Q: The site on this target, a thioredoxin-like fold domain-containing protein from unclassified Candidatus Peregrinibacteria, features a loop aspartate lying between two cysteines. How does the starting nanobody meet it?

Target: MTTFEVISADCPLCRTTLKTLRSAIEKRGCGCKVVEHRCQGDECCEPAKSHDVKAVPTVIRDGKTVHVGKLTQQEAEALLPSR

Nanobody: QVQLVESGGGLVQAGGSLRLSCAASGRTDSIYTMGWFRQAPGKEREIVGAIWTYSGRTYYADSVRGRVTISRDYAQNTVYLQMNSLKPEDTAVYYCAASALRLLRPGLTARLFKYWGQGTQVTVSS

A model of the two together, with the target as the first chain:
């Protein structure tokens, strides 16, 4: 089972990225998990520090950073495991 | 594509004040962090401060804390750097910078900013 962790903050870019990733997962039907770690304001939170994340949103798949910044539908689909 | 143009630099006596402007154009709705950097002769480019465009929160480097203010005019897509109590060591080329990412601190370095202005010279005489 694939687990995505999304390092985020309360901002439109982060909300869109989560929505897009979840939409791709639903369309694929992969049973992937999505865990959101929300930092407060402009400071690093503990999950951001542990993954050396300097910007949000950042998508981590199975412990490894796979995307930083705006996520398109096509990019989200490419992050999913093979069928 | 975002273009940034700085203005307002010049010569000022120590203890004086100066306001720099950064006019942004293009796809400015995609910009989540803006910053001011400076580079003195023979030194590396260093952050002066930043503003997060959606929250309005600001950050200032210790070397200028209490002497500068960053503000934004949303209608004109312009960010300002108000500098007070200027010292000769504030002499530098000042750059406006922008990122399409919502940056986290600490660790605001130049490499995290994609878009840059051409710079404006500030010279503070003793």

A: With each chain numbered sequentially, not by an antibody scheme, that is target Asp42. It forms salt bridges with nanobody Arg57 and Arg105 and lies against Trp52 and Leu104. All structures and binding changes here are computed, not measured.

Q: What is the effect of Leu104→Trp, in the nanobody's CDR3?

A: Unfavourable: predicted binding suffers. Leucine sits among target Asp42, Cys44, Lys54 and Val56, with a backbone hydrogen bond to Lys54. Tryptophan yields no reliable pose, perhaps because it is too bulky.

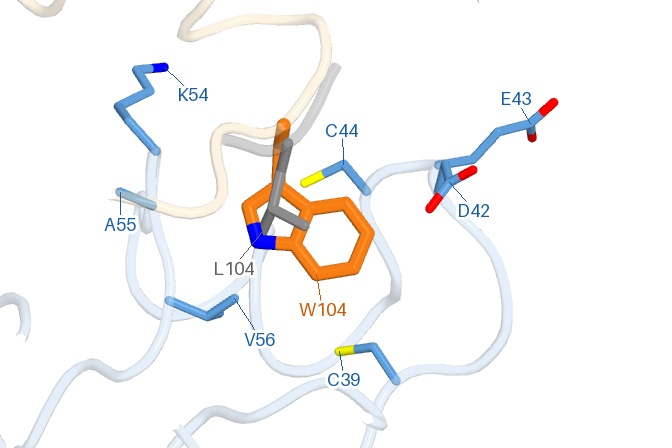
Leu104→Trp, old side chain gray and new orange, with target residues including Asp42, Cys44 and Val56 in blue. These views use one predicted model apiece and draw its polar contacts as dashes; the text goes by what most predictions agree on, which may be fewer bonds.

Q: What would you expect from Tyr32→Phe + Arg105→Asn?

A: Probably weaker binding. Tyr32 in CDR1 touches target Leu13, while Arg105 in CDR3 pairs with target Asp42 and Glu43. The variant cannot be placed confidently. Lost charge is a plausible cause, but neither substitution is isolated.

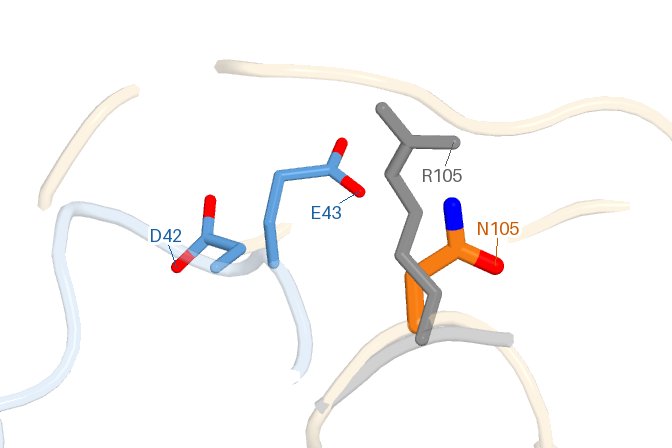
Arg105→Asn beside target Asp42 and Glu43.

Q: Does Leu112→Ile leave binding unchanged?

A: No, predicted binding drops sharply. This CDR3 leucine rests on target Lys54, and its isomer gives no dependable complex. That contact alone hardly explains so large a loss.

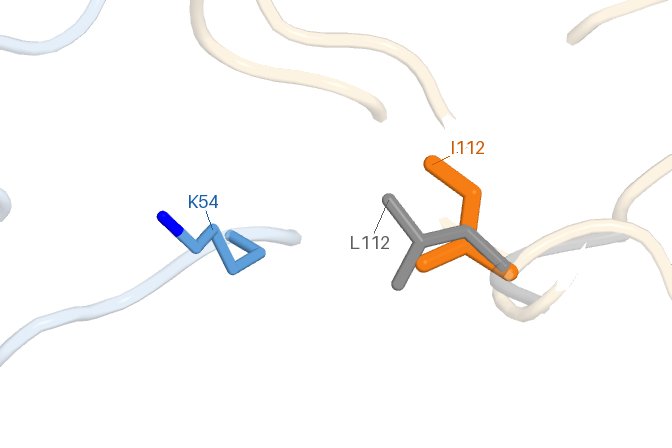
Leu112→Ile laid onto the earlier design's pose, beside target Lys54.

Q: Would Leu104→Arg improve on the current lead?

A: No, it is a large predicted setback, with no trustworthy pose. A positive charge probably fits poorly where leucine nestles between target Val56 and the already positive Lys54.

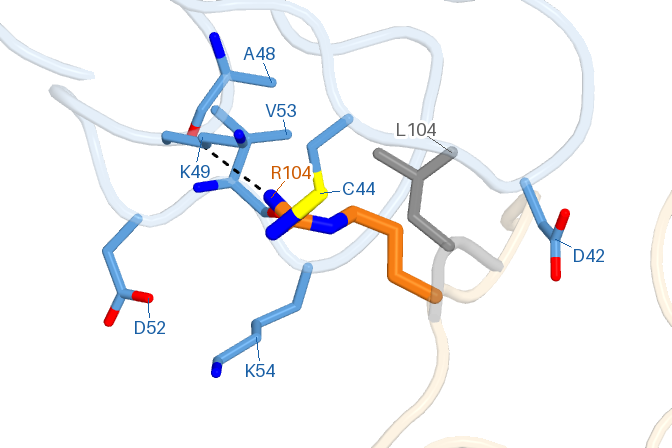
Leu104→Arg near target Asp42, Asp52 and Lys54.

Q: How would you characterise Leu103→Tyr?

A: Very unfavourable in the prediction. This CDR3 leucine only grazes target Asp42, Lys54 and Ala55, yet tyrosine leaves the binding mode uncertain. The contacts don't explain this; leucine may support the loop's shape.

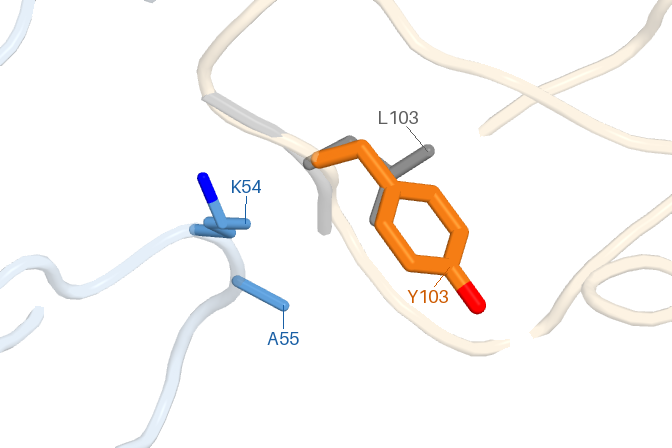
Leu103→Tyr beside target Lys54 and Ala55.

Q: What should Leu103→His + Leu104→Asn do to binding?

A: Probably weaken it greatly. Both leucines turn polar, and no convincing pose emerges. Losing nonpolar packing around target Val56 could contribute, though either substitution may be responsible.

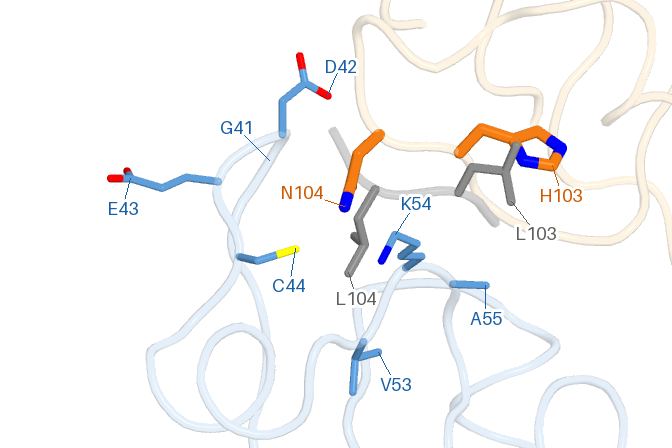
Leu103→His + Leu104→Asn near target Asp42, Lys54 and Ala55.

Q: Is binding the same with Tyr32→Gly + Leu112→Ile?

A: No, modelled binding falls steeply, and the pose is unresolved. Glycine removes the ring that meets target Leu13, but Leu112→Ile is very damaging alone, so glycine's share is unknown.

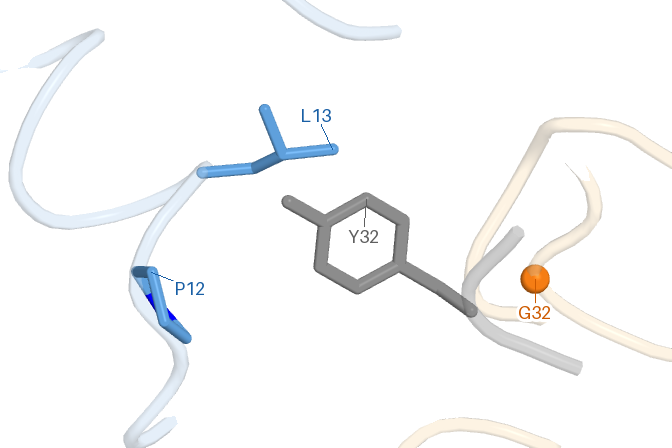
Tyr32→Gly beside target Pro12 and Leu13.

Q: Would Leu103→Phe make a better lead?

A: No, a major setback is predicted. Leucine's light contacts give way to an unreliable pose. Phenylalanine lacks tyrosine's hydroxyl, which suggests that the ring itself suits this position badly.

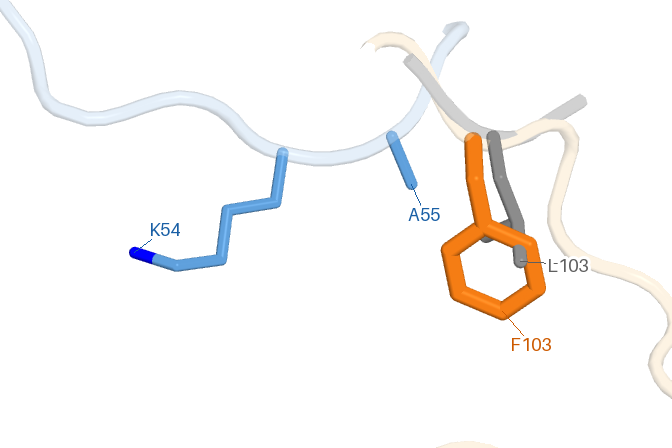
Leu103→Phe beside target Lys54 and Ala55.

Q: What effect does Leu101→Glu + Leu104→Phe have?

A: Predicted binding suffers badly, with no credible placement. Leu101 in CDR3 covers target Ala55 and Val68, a nonpolar patch unlikely to welcome a carboxylate. The larger residue at 104 may also matter.

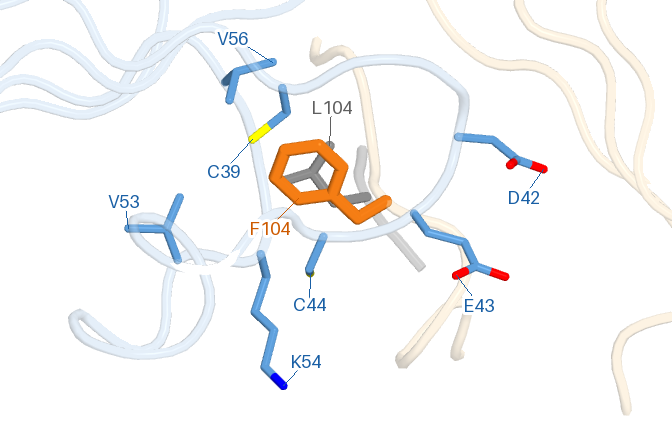
Leu104→Phe among target Asp42, Cys44 and Val56.

Q: What, if anything, would Tyr54→Ile do?

A: Probably nothing. The CDR2 tyrosine leans on target Pro12, whereas isoleucine only brushes it, so that packing seems dispensable.

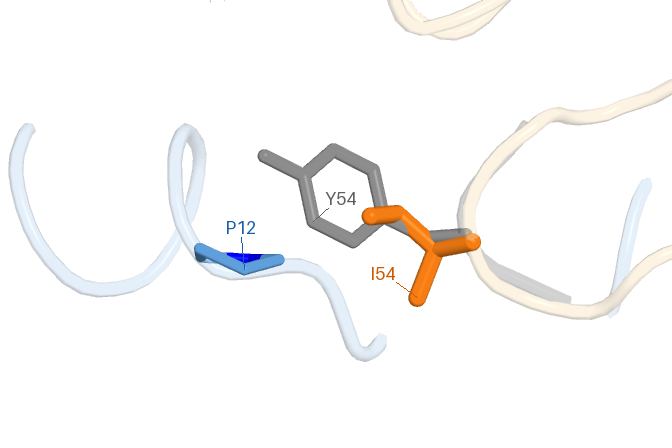
Tyr54→Ile beside target Pro12.

Q: Does Leu103→Glu + Leu104→Phe leave binding as it is?

A: No, computed binding goes far down. A charge and a ring replace the leucines beside target Lys54, and no firm pose remains. Their effects cannot be separated.

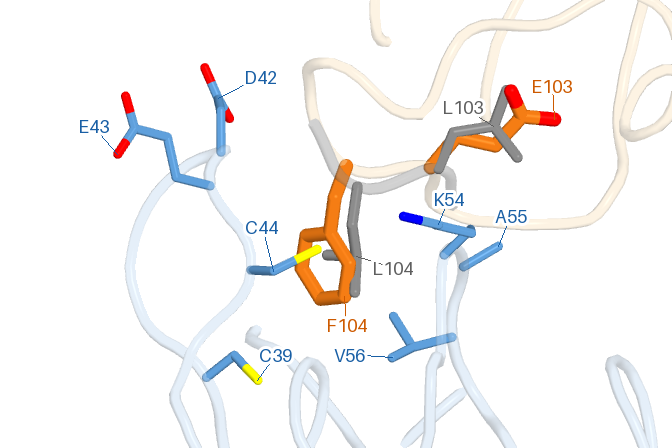
Leu103→Glu + Leu104→Phe near target Asp42, Lys54 and Val56.

Q: Would switching to Arg102→His + Leu104→Ile help?

A: Yes, a predicted improvement, and it becomes the current lead. In CDR3, His102 keeps arginine's packing against target Cys11 and Val56 and its hydrogen bonds to the Gly41 and Val56 backbones, but loses Ala9. Ile104 trades target Cys44 for Val53. Neither substitution can take sole credit.

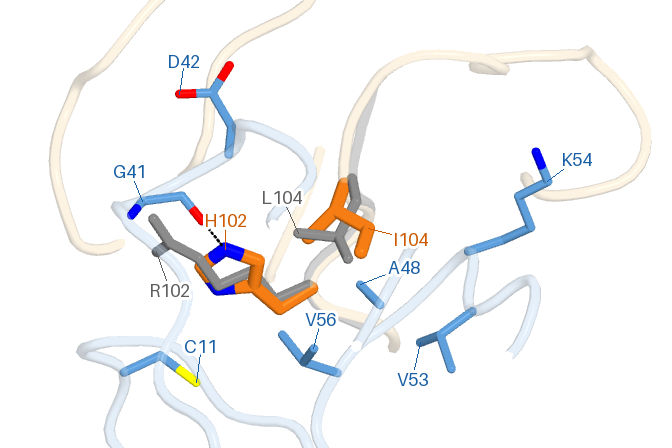
Arg102→His + Leu104→Ile near target Cys11, Gly41, Val53 and Val56.

Q: How does Tyr54→His + His102→Leu affect binding?

A: It is predicted to be neutral, so the current lead stays. His54 leaves target Pro12 and skims Asp10 and Cys11. Leu102 loses the bond to target Gly41 but keeps the packing and the Val56 backbone bond, which may matter more.

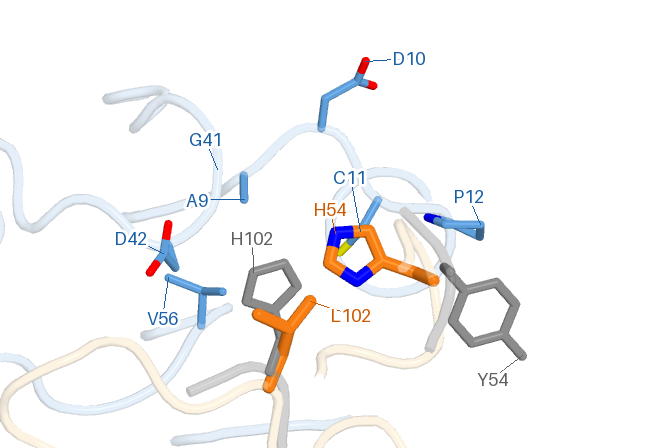
Tyr54→His + His102→Leu near target Cys11, Pro12, Gly41 and Val56.

Q: What do you expect Ala110→Ser to do to binding?

A: Probably strengthen it, and it is carried forward. Neither residue at this CDR3 position touches the target steadily. Nanobody Pro106 now meets target Cys44, while Arg105 loses its backbone bond to that cysteine, so the hydroxyl may act indirectly through loop shape.

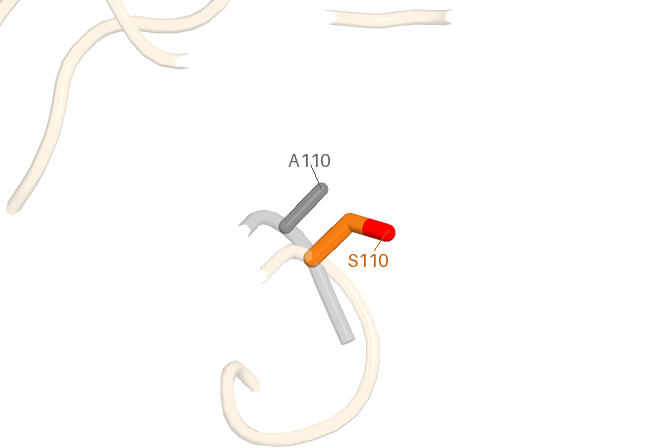
Ala110→Ser, with no target residue close enough to draw.

Q: Is binding unchanged by Ala100→Asp + Ile104→Leu?

A: No, predicted binding rises greatly, making this the current lead. Asp100 in CDR3, like alanine, scarcely reaches target Leu13, while the restored leucine adds target Cys39. Nanobody Tyr32 gains target Pro12, His102 picks up Ala9 and a bond to the Gly41 backbone, and Leu112 lets go of Lys54. The interface seems to resettle, and either substitution could drive that.

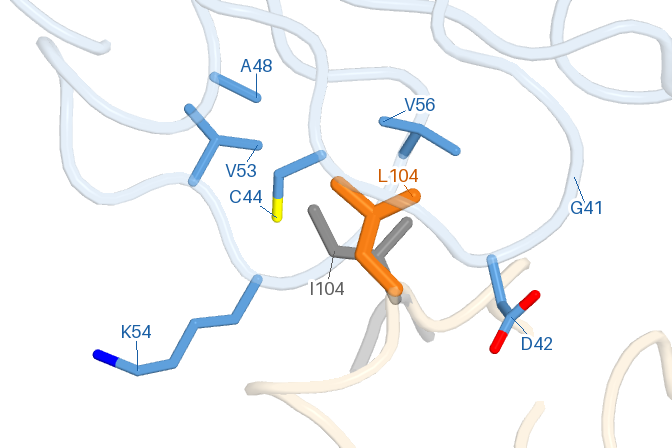
Ile104→Leu among target Asp42, Cys44, Val53 and Val56.

Q: Would Leu103→Met improve on the current lead?

A: No, it is a large modelled setback. Leucine now sits against target Ala55, which methionine merely grazes. Nanobody Tyr32, Leu104 and Pro106 also lose target Pro12, Val53 and Cys44, respectively. Although Arg105 regains bonds to target Glu43 and Cys44, the flexible methionine may support the loop less well.

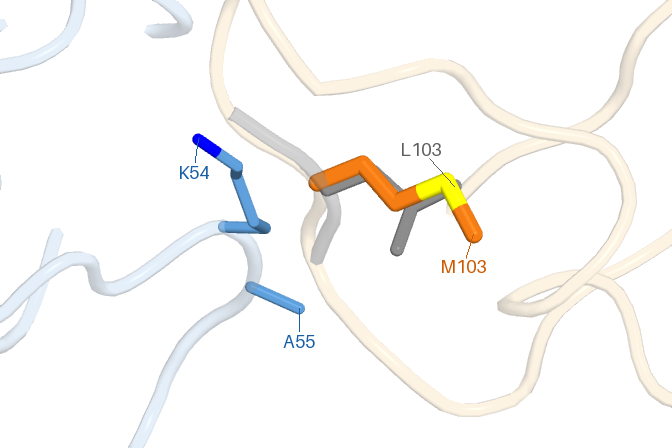
Leu103→Met beside target Lys54 and Ala55.

Q: What is the effect of Asp100→Thr + Leu104→Phe?

A: Strongly unfavourable for predicted binding. Thr100 stays marginal to target Leu13. Phe104 keeps the bond to target Lys54 and reaches Glu43 and Ala48, but loses Val53. The ring may fit poorly, or the aspartate may be missed.

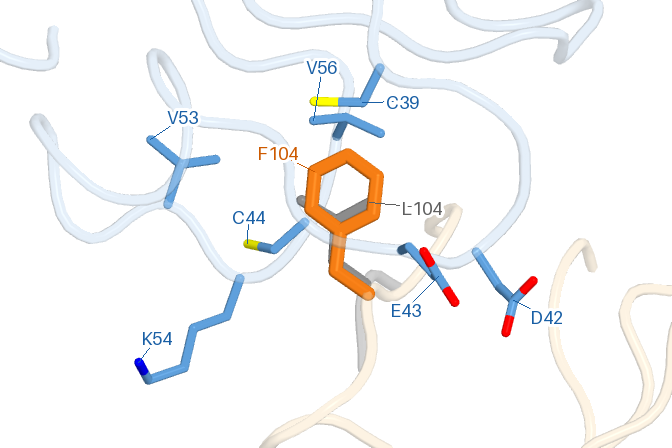
Leu104→Phe among target Cys39, Glu43, Val53 and Lys54.

Q: Which design comes out best overall?

A: The one carrying Ala100→Asp + Arg102→His + Ala110→Ser. It is predicted to bind far better than the start, with a confidently modelled interface.

Sequence: QVQLVESGGGLVQAGGSLRLSCAASGRTDSIYTMGWFRQAPGKEREIVGAIWTYSGRTYYADSVRGRVTISRDYAQNTVYLQMNSLKPEDTAVYYCAASDLHLLRPGLTSRLFKYWGQGTQVTVSS

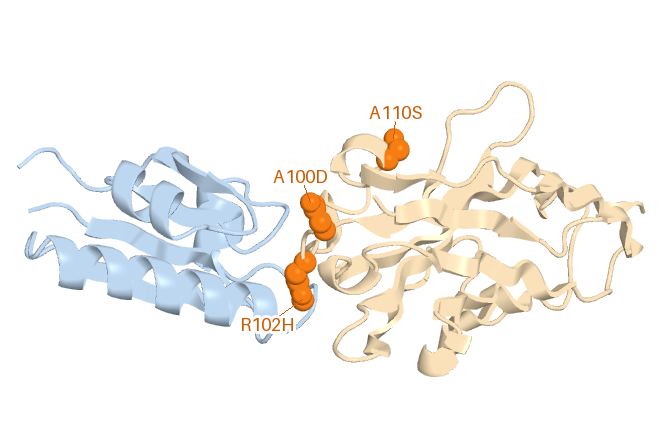
The whole final complex, target pale blue and nanobody pale orange, with side chains that differ from the start as orange spheres.

Q: So what does this target want from a binder?

A: The predictions favour a CDR3 whose backbone, at 102 and 104, hydrogen bonds to target Val56 and Lys54. Leucines supply much of the packing: Leu101 on target Ala55 and Val68, Leu103 on Ala55, and Leu104 among Cys39, Cys44, Val53 and Val56. Nanobody Arg57 and Arg105 answer the charge of target Asp42, with Trp52 alongside.

Binder positions 54 and 102 appear more tolerant. Ser110 is favoured without steady contact, while His102 and Asp100 are each supported only as part of a pair.

The predictions argue against rings or methionine at 103, tryptophan or arginine at 104, and isoleucine at 112. Less certainly, since those substitutions come paired, they also disfavour polar replacements for Leu101, Leu103 or Leu104, phenylalanine at 104, and losing Arg105.